The target is an archaeal S49 family peptidase, or one domain of it: MTPRERELMTGMGNCYASCHEDFEHTVEMVGDARGLSIDQVKSMLEDIRGKYGKDLDYQKLRGRLPKDFPL

The starting binder is an antibody Fv: VH: QVQLVQSGAEVKKPGSSVKVSCKASGYTFTDHEIHWVRQAPGQGLEWMGIIFPEDGLAYYNQRFKGRVTITADESTSTAYMELSSLRSEDTAVYYCARHDKEEDYIGYWGQGTLVTVSS VL: DIVMTQTPLSLSVTPGQPASISCRSSQSLLHRNGNTYLHWYLQKPGQSPQLLIYKASNRFSGVPDRFSGSGSGTDFTLKISRVEAEDVGVYYCMQDLRYPWTFGQGTKLEIK

This is the structural model for those sequences.
Amino acid sequence: MTPRERELMTGMGNCYASCHEDFEHTVEMVGDARGLSIDQVKSMLEDIRGKYGKDLDYQKLRGRLPKDFPL
Amino acid sequence: QVQLVQSGAEVKKPGSSVKVSCKASGYTFTDHEIHWVRQAPGQGLEWMGIIFPEDGLAYYNQRFKGRVTITADESTSTAYMELSSLRSEDTAVYYCARHDKEEDYIGYWGQGTLVTVSS
Amino acid sequence: DIVMTQTPLSLSVTPGQPASISCRSSQSLLHRNGNTYLHWYLQKPGQSPQLLIYKASNRFSGVPDRFSGSGSGTDFTLKISRVEAEDVGVYYCMQDLRYPWTFGQGTKLEIK
Repeated sequence: MTPRERELMTGMGNCYASCHEDFEHTVEMVGDARGLSIDQVKSMLEDIRGKYGKDLDYQKLRGRLPKDFPL
Repeated sequence: QVQLVQSGAEVKKPGSSVKVSCKASGYTFTDHEIHWVRQAPGQGLEWMGIIFPEDGLAYYNQRFKGRVTITADESTSTAYMELSSLRSEDTAVYYCARHDKEEDYIGYWGQGTLVTVSS
Repeated sequence: DIVMTQTPLSLSVTPGQPASISCRSSQSLLHRNGNTYLHWYLQKPGQSPQLLIYKASNRFSGVPDRFSGSGSGTDFTLKISRVEAEDVGVYYCMQDLRYPWTFGQGTKLEIK
């Protein structure tokens, strides 16, 4: 993952609890801090999963998130 | 025991900046978030933003957009809030508070830092 | 933003008598996970706020059982069964369901 892609996944892992494990609110909070819309963040997360979904680095970051997040 | 100890009172001129510190102890600093909340004299509480100390990411109330910067230093277990372009309306007591990541509430507050902005 | 409205804004109570403070939110604070993200704080004179009740009805550690919280949806109540001198201060409700997190304007409790 690029540094920016890693930062986005890390942001999801840091925010989900304060967003009460709600995917939409987590995406909104992560995007707001970065000047990104909800749709932009979702699109980037889909792209990251598509590129790196089998990588150990991705699986570690994904493992921090609720299992029911669409990632 | 969990403690949040803030820096001392400050007197500032309009247009300047202030940086308030919040030193955490009694827990693993990166396990919990830090919020910043302010209170103007004789008024209620206003949420300013949150920081996640593990990676230094911060999120802000949009009404402070572009003026507030919240940071953390893991090596000293200290969070910081910097407010720029100060106005007299920014005169307030500034609090840091710990958000319990597992229990999902704010349970511990710093003692507060009075910032006075006057010409 | 979710607006939090408290009533009354001040009250004066004889020691040993009950007190009741209302908080109304501009939208429901019930999350689909079943939790209600409404909290109560007390700010004693000259002190920082301290948590009393979290998630509508749970007493925080060390809070006397004379304090209780109730309500759901948009209407919430903090009750003190027997007011003591140490209970003086300003009571705030607060929501953390939606960014930005917001507080009520406060209710000042005084002893007669």

The site is largely helical. It comprises target residues from Glu7 to Cys19, the loop residues His20 and Asp22, a stretch from His25 to Ala33, and Arg64. At the start, heavy-chain CDR2 meets Asn14, Cys15, Met29 and Ala33, while heavy-chain CDR3 and light-chain CDR1 and CDR3 gather around His20.

Numbering is sequential along each chain, and residues without a chain label belong to the target. Each design is made from, and compared with, the best one so far, called the parent. All structures and outcomes, however plausible, are computed predictions and have not been measured.

## Design 1

Three heavy-chain changes are combined: aspartate 55 to asparagine, histidine 99 to tyrosine and aspartate 104 to glutamate. The original residues respectively hydrogen-bond to Asn14, rest against Ser18 and hydrogen-bond to His20.

The design ranks better and becomes the parent. Those contacts persist, heavy-chain Asn55 adds Thr10, and heavy-chain Leu57 reaches Glu7 and Thr10. The hydrogen bond to Ser18 passes from heavy-chain Glu33 to light-chain Tyr99. Broader coverage of the helix may help, though no single change can be credited.

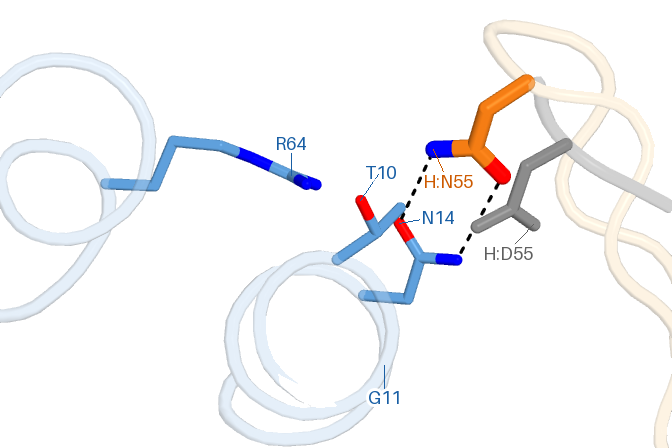
Heavy-chain aspartate 55 (gray) to asparagine (orange), with target Thr10, Gly11, Asn14 and Arg64 in blue. Here and below, any dashes link polar atoms that lie close in one sampled model; the text follows the consensus of the predictions, so the two can differ.

## Design 2

Heavy-chain tyrosines 59 and 99 change to leucine, and light-chain arginine 98 to glutamate. The first tyrosine covers Cys15, Met29 and Ala33, and the second touches Ser18. The arginine hydrogen-bonds to His25 and forms a salt bridge with Glu28.

This combination ranks far worse and yields no reliable pose. Repulsion from Glu28 and the loss of aromatic surface are both plausible causes.

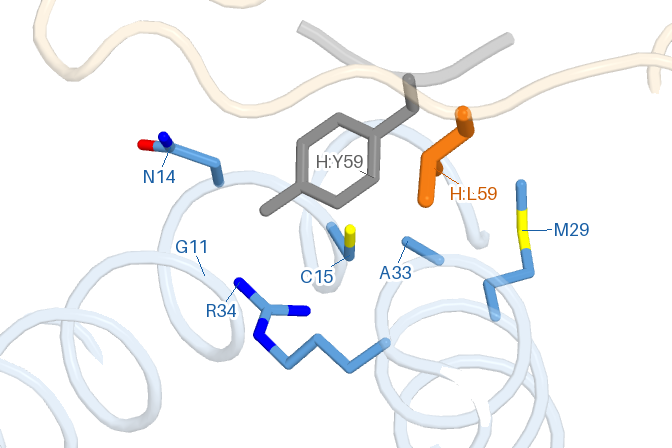
Heavy-chain tyrosine 59 to leucine, near target Asn14, Cys15, Met29 and Ala33.

## Design 3

The changes are heavy-chain leucine 57 to proline, heavy-chain tyrosine 99 to arginine and light-chain aspartate 96 to glutamate. The leucine lies against Glu7 and Thr10, the tyrosine meets Ser18, and the aspartate's backbone hydrogen-bonds to His20.

The design comes out behind in the prediction. The backbone bond survives, but proline and arginine only graze the target, and light-chain Tyr99 leaves Ser18. Lost packing and a stiffer CDR2 may outweigh new contacts at Met29 and Val30.

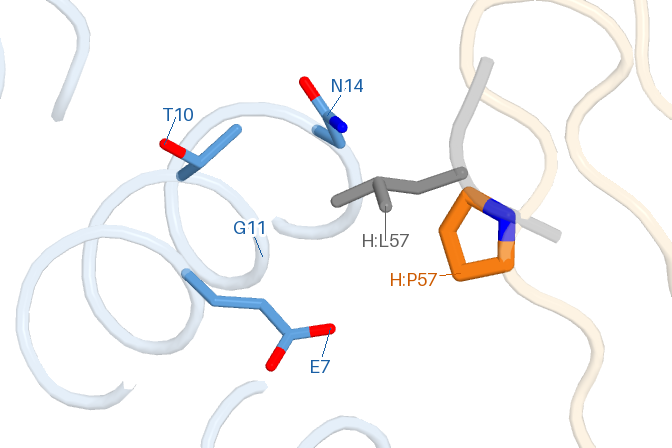
Heavy-chain leucine 57 to proline, with target Glu7, Thr10, Gly11 and Asn14.

## Design 4

Heavy-chain leucine 57, on Glu7 and Thr10, changes to lysine. Light-chain leucine 97, which brushes His20 and His25, changes to serine, as does light-chain tyrosine 99, which hydrogen-bonds to Ser18 and covers Cys19 and Met29.

The result is a poorer predicted binder whose placement is uncertain. Serine probably cannot span the patch under the tyrosine ring, although the other changes may contribute.

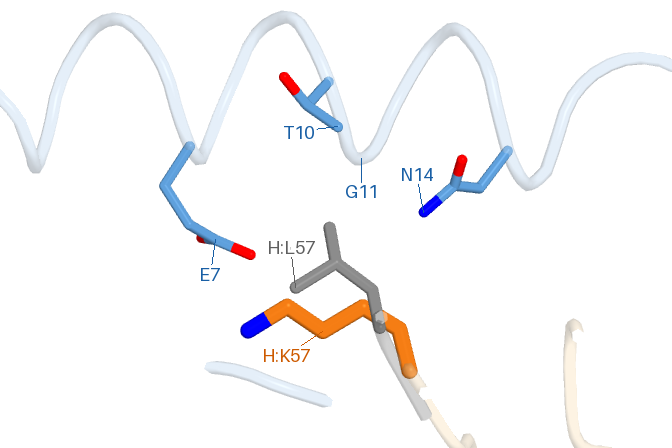
Heavy-chain leucine 57 to lysine, beside target Glu7, Thr10, Gly11 and Asn14.

## Design 5

Light-chain leucine 97, in glancing contact with His20 and His25, changes to asparagine.

This is computed to be favorable and is carried forward. The asparagine remains peripheral, so its own contacts do not explain the gain. Elsewhere, heavy-chain Tyr59 gains a hydrogen bond to Asn14, heavy-chain Glu104 settles against His20, and light-chain Tyr99 trades Ser18 and Cys19 for Asp32, suggesting an indirect effect.

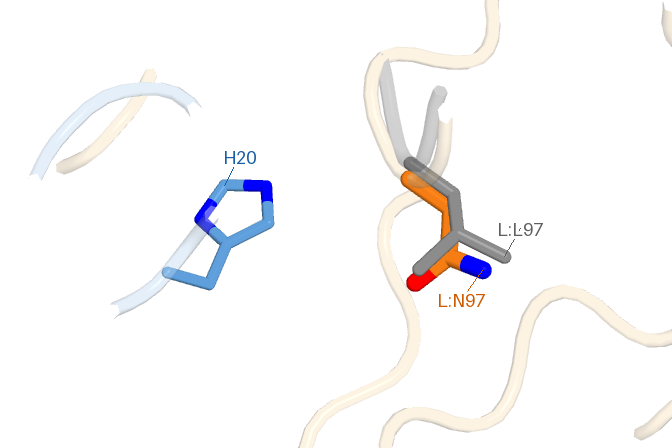
Light-chain leucine 97 to asparagine, near target His20.

## Design 6

The heavy-chain changes are asparagine 55 to threonine, leucine 57 to glutamine and glutamate 104 to glutamine. The asparagine contacts Thr10 and Asn14, the leucine Glu7 and Thr10, and the glutamate His20.

The design ranks far lower. Every new residue nevertheless forms hydrogen bonds, including heavy-chain Gln57 with Glu7 and Asn14, while heavy-chain Tyr59 switches its bond from Asn14 to Arg34. Such bonds compete with water and may not repay the lost packing.

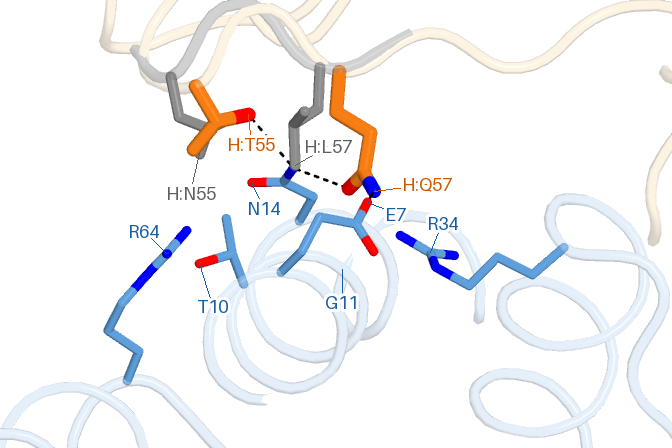
Heavy-chain leucine 57 to glutamine and asparagine 55 to threonine, with target Glu7, Thr10, Asn14 and Arg34.

## Design 7

Light-chain aspartate 96, whose backbone hydrogen-bonds to His20, changes to asparagine.

The ranking is about the same, and the parent stays. The bond persists, as expected of a main-chain contact, so the charge appears dispensable. Nearby, light-chain Tyr37 and Tyr99 gain hydrogen bonds, while heavy-chain Tyr59 loses its bond to Asn14.

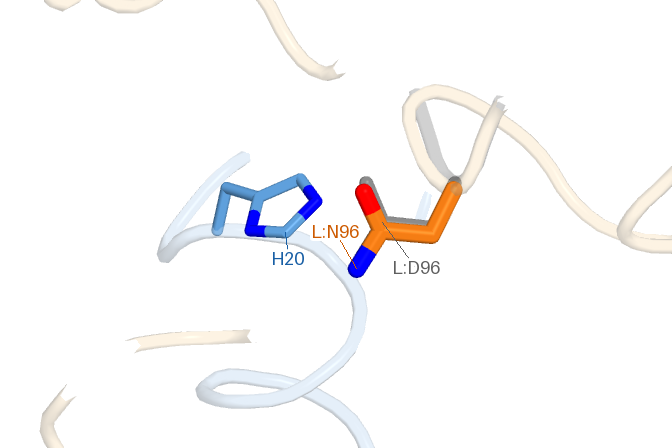
Light-chain aspartate 96 to asparagine, beside target His20.

## Design 8

Light-chain tryptophan 101, which rests against Ser18, changes to phenylalanine.

The change is computed to be strongly unfavorable, and no dependable pose emerges. The Ser18 contact alone hardly explains so large an effect. The bigger ring may also support the surrounding loops where the two antibody chains meet.

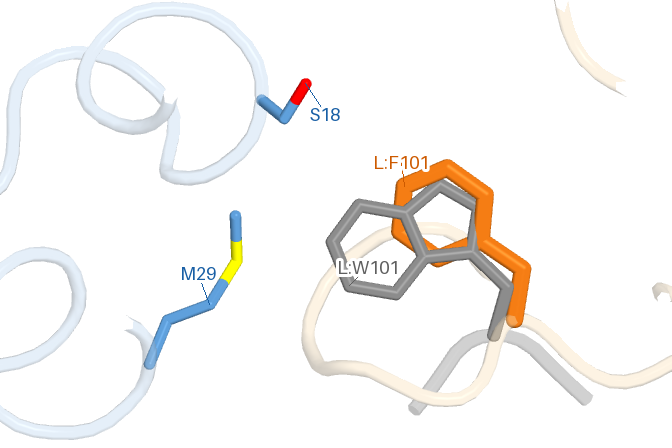
Light-chain tryptophan 101 to phenylalanine, with target Ser18 and Met29.

## Design 9

Heavy-chain tyrosine 99 to arginine accompanies light-chain arginine 32 to serine and light-chain aspartate 96 to asparagine. In the parent, the tyrosine skims Ala17, Ser18 and His20, the arginine grazes Asp22, and the aspartate's backbone bonds to His20.

The design ranks about level and is not kept. Heavy-chain Arg99 lies against Ser18, and the changed light-chain positions keep their contacts. This apparent tolerance of arginine points to the other two changes as likelier causes of the decline in design 3.

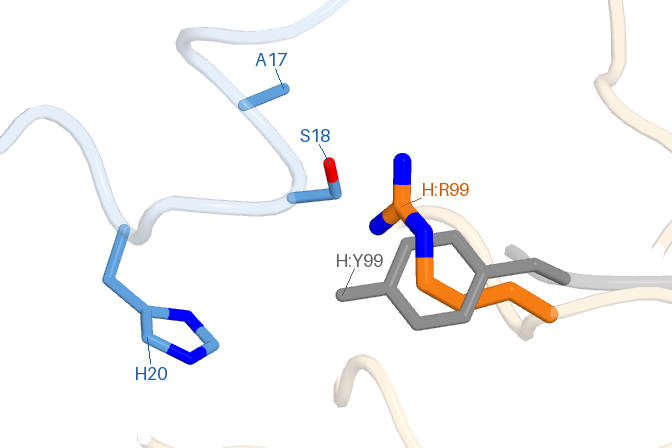
Heavy-chain tyrosine 99 to arginine, near target Ala17, Ser18 and His20.

## Design 10

Light-chain arginine 32, only just reaching Asp22, changes to serine on its own.

The change is computed to be roughly neutral, leaving the parent in place. Serine is equally marginal. The arginine's starting salt bridge with Asp22 is already absent in this parent, so there is probably little to lose.

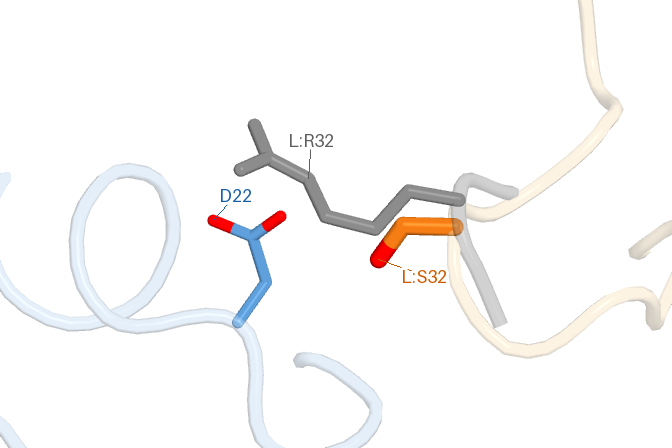
Light-chain arginine 32 to serine, near target Asp22.

## Design 11

The heavy-chain changes are asparagine 55 to serine, tyrosine 59 to asparagine and tyrosine 99 to alanine. The first position contacts Thr10 and Asn14, and the second bonds to Asn14 and covers Cys15, Met29 and Ala33. The third only skims the target.

The design comes out ahead in the prediction and becomes the parent. Heavy-chain Ser55 keeps its predecessor's contacts, heavy-chain Asn59 bonds to the Met29 backbone, and heavy-chain Ala99 has no consistent partner. The pose shifts, bringing heavy-chain Phe52 onto Ser18 and Met29. The smaller side chains may together permit this reseating.

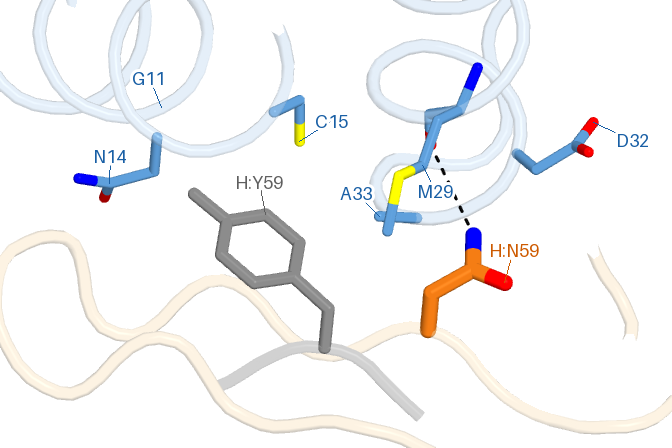
Heavy-chain tyrosine 59 to asparagine, with target Asn14, Cys15, Met29 and Ala33.

## Design 12

Light-chain histidine 31, which sits against His20, changes to leucine.

This is a much poorer predicted binder. Leucine touches His20 and Asp22, but heavy-chain Glu54 and Ser55 leave Thr10, and heavy-chain Ile50 leaves Met29. A flat, polar ring may suit this polar loop better and help orient the whole antibody.

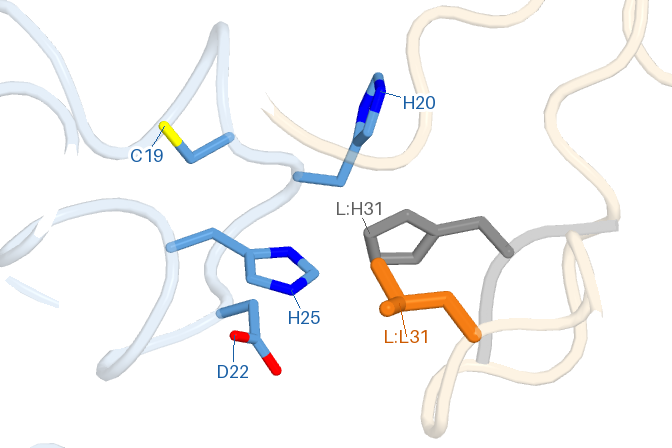
Light-chain histidine 31 to leucine, among target Cys19, His20, Asp22 and His25.

## Design 13

Heavy-chain phenylalanine 52, in contact with Asn14, Cys15, Ser18 and Met29, changes to leucine.

The design falls far behind in the prediction. The antibody moves, placing the leucine on Tyr16 and Ala17, and heavy-chain Glu54 loses Thr10 and Asn14. The broad aromatic ring probably bridges the two helical stretches in a way leucine cannot.

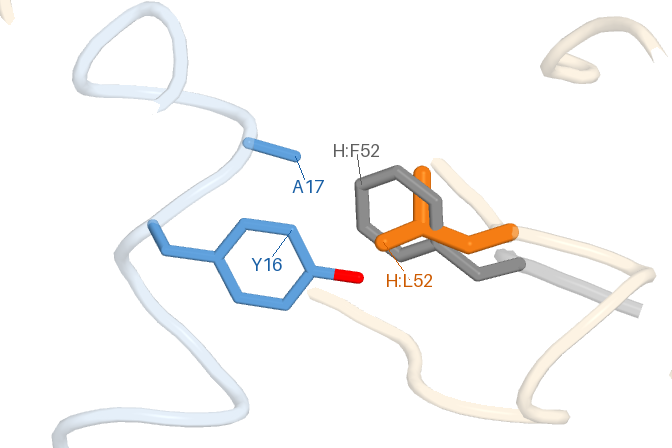
Heavy-chain phenylalanine 52 to leucine, with target Tyr16 and Ala17 and the parent overlaid on the new pose.

## Design 14

Heavy-chain glutamate 104, which touches and hydrogen-bonds to His20, changes back to aspartate.

The two rank about equally, and glutamate stays. The shorter side chain keeps the contact without the hydrogen bond, suggesting that this bond adds little.

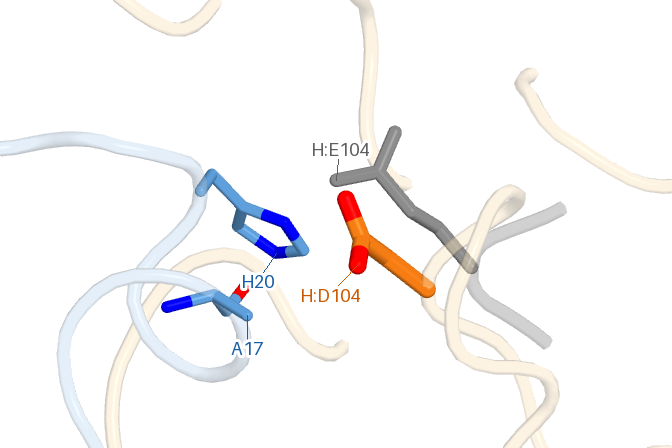
Heavy-chain glutamate 104 to aspartate, near target Ala17 and His20.

## Design 15

Heavy-chain serine 55 and light-chain asparagine 35 change to aspartate, and light-chain tyrosine 99 to histidine. The serine contacts Thr10 and Asn14, the asparagine has no lasting contact, and the tyrosine bonds to Ser18 while covering Cys19 and Met29.

The design ranks far worse. Light-chain His99 touches Ser18 and Met29 and makes a backbone bond to His25, but loses Cys19 and the Ser18 hydrogen bond. Heavy-chain Asp55 keeps only Asn14, and heavy-chain Glu54 loses Thr10 and Asn14. The shorter ring, repulsion between adjacent carboxylates, or both may be responsible.

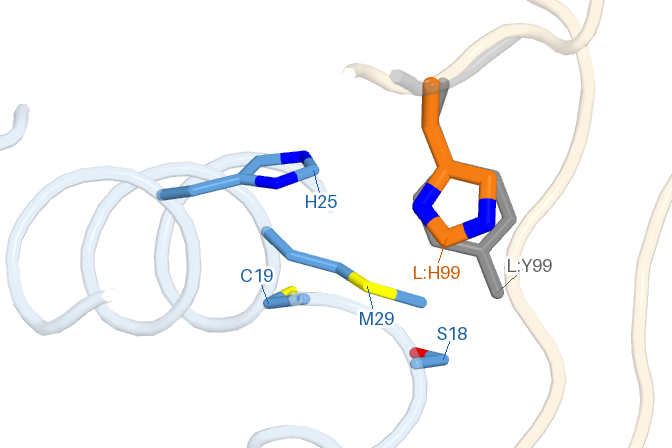
Light-chain tyrosine 99 to histidine, with target Ser18, Cys19, His25 and Met29.

## Design 16

Heavy-chain asparagine 59, which touches Met29 and bonds to its backbone, changes back to tyrosine.

The design ranks higher and becomes the parent. The ring lies across Met29 and Asp32, apparently outweighing the lost hydrogen bond and the departure of heavy-chain Ile50 from Met29. The gain in design 11 therefore probably arises from its other changes.

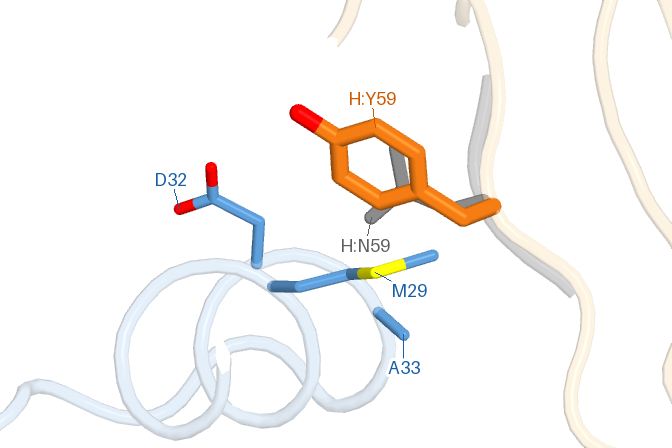
Heavy-chain asparagine 59 to tyrosine, beside target Met29, Asp32 and Ala33.

## Design 17

Heavy-chain serine 55, which touches Thr10 and hydrogen-bonds to Asn14, changes back to asparagine.

The reversal is computed to be unfavorable, so serine stays. Asparagine makes the same contacts, but the pose shifts and heavy-chain Phe52 leaves Cys15, Ser18 and Met29. Serine's small size likely lets that ring seat fully.

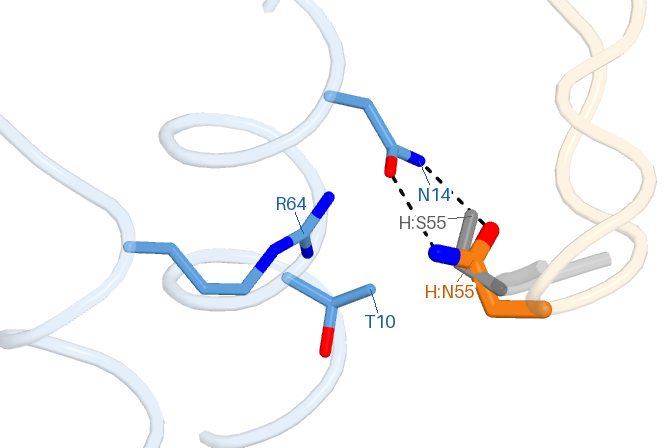
Heavy-chain serine 55 to asparagine, with target Thr10, Asn14 and Arg64 and the parent overlaid on the new pose.

## The resulting interface

Design 16 is the best overall: VH: QVQLVQSGAEVKKPGSSVKVSCKASGYTFTDHEIHWVRQAPGQGLEWMGIIFPESGLAYYNQRFKGRVTITADESTSTAYMELSSLRSEDTAVYYCARADKEEEYIGYWGQGTLVTVSS VL: DIVMTQTPLSLSVTPGQPASISCRSSQSLLHRNGNTYLHWYLQKPGQSPQLLIYKASNRFSGVPDRFSGSGSGTDFTLKISRVEAEDVGVYYCMQDNRYPWTFGQGTKLEIK

It ranks far better than the start and has a confidently predicted interface. It carries heavy-chain aspartate 55 to serine, histidine 99 to alanine and aspartate 104 to glutamate, plus light-chain leucine 97 to asparagine.

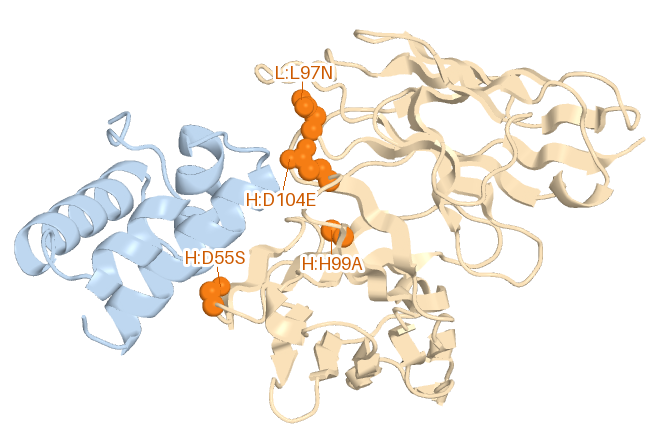
The final complex, with the target pale blue, the binder pale orange and side chains that differ from the start as orange spheres.

The predictions favor aromatic side chains around Met29: heavy-chain Phe52, heavy-chain Tyr59 and, on evidence from combined changes only, light-chain Tyr99. They also favor light-chain His31 against His20, and light-chain Trp101, possibly as a support. Around this core, heavy-chain Leu57 covers Cys15, Val30 and Ala33, heavy-chain Glu54 pairs with Arg64, and light-chain Arg98 pairs with Glu28, although none is tested alone.

A small polar residue is preferred at heavy-chain position 55, and asparagine over leucine at light-chain position 97. Heavy-chain positions 99 and 104 and light-chain positions 32 and 96 tolerate some variation. The predictions argue against shrinking or removing the core rings and, less certainly, against replacing heavy-chain Leu57 with proline or polar residues, or placing acidic side chains at heavy-chain position 55 or opposite Glu28.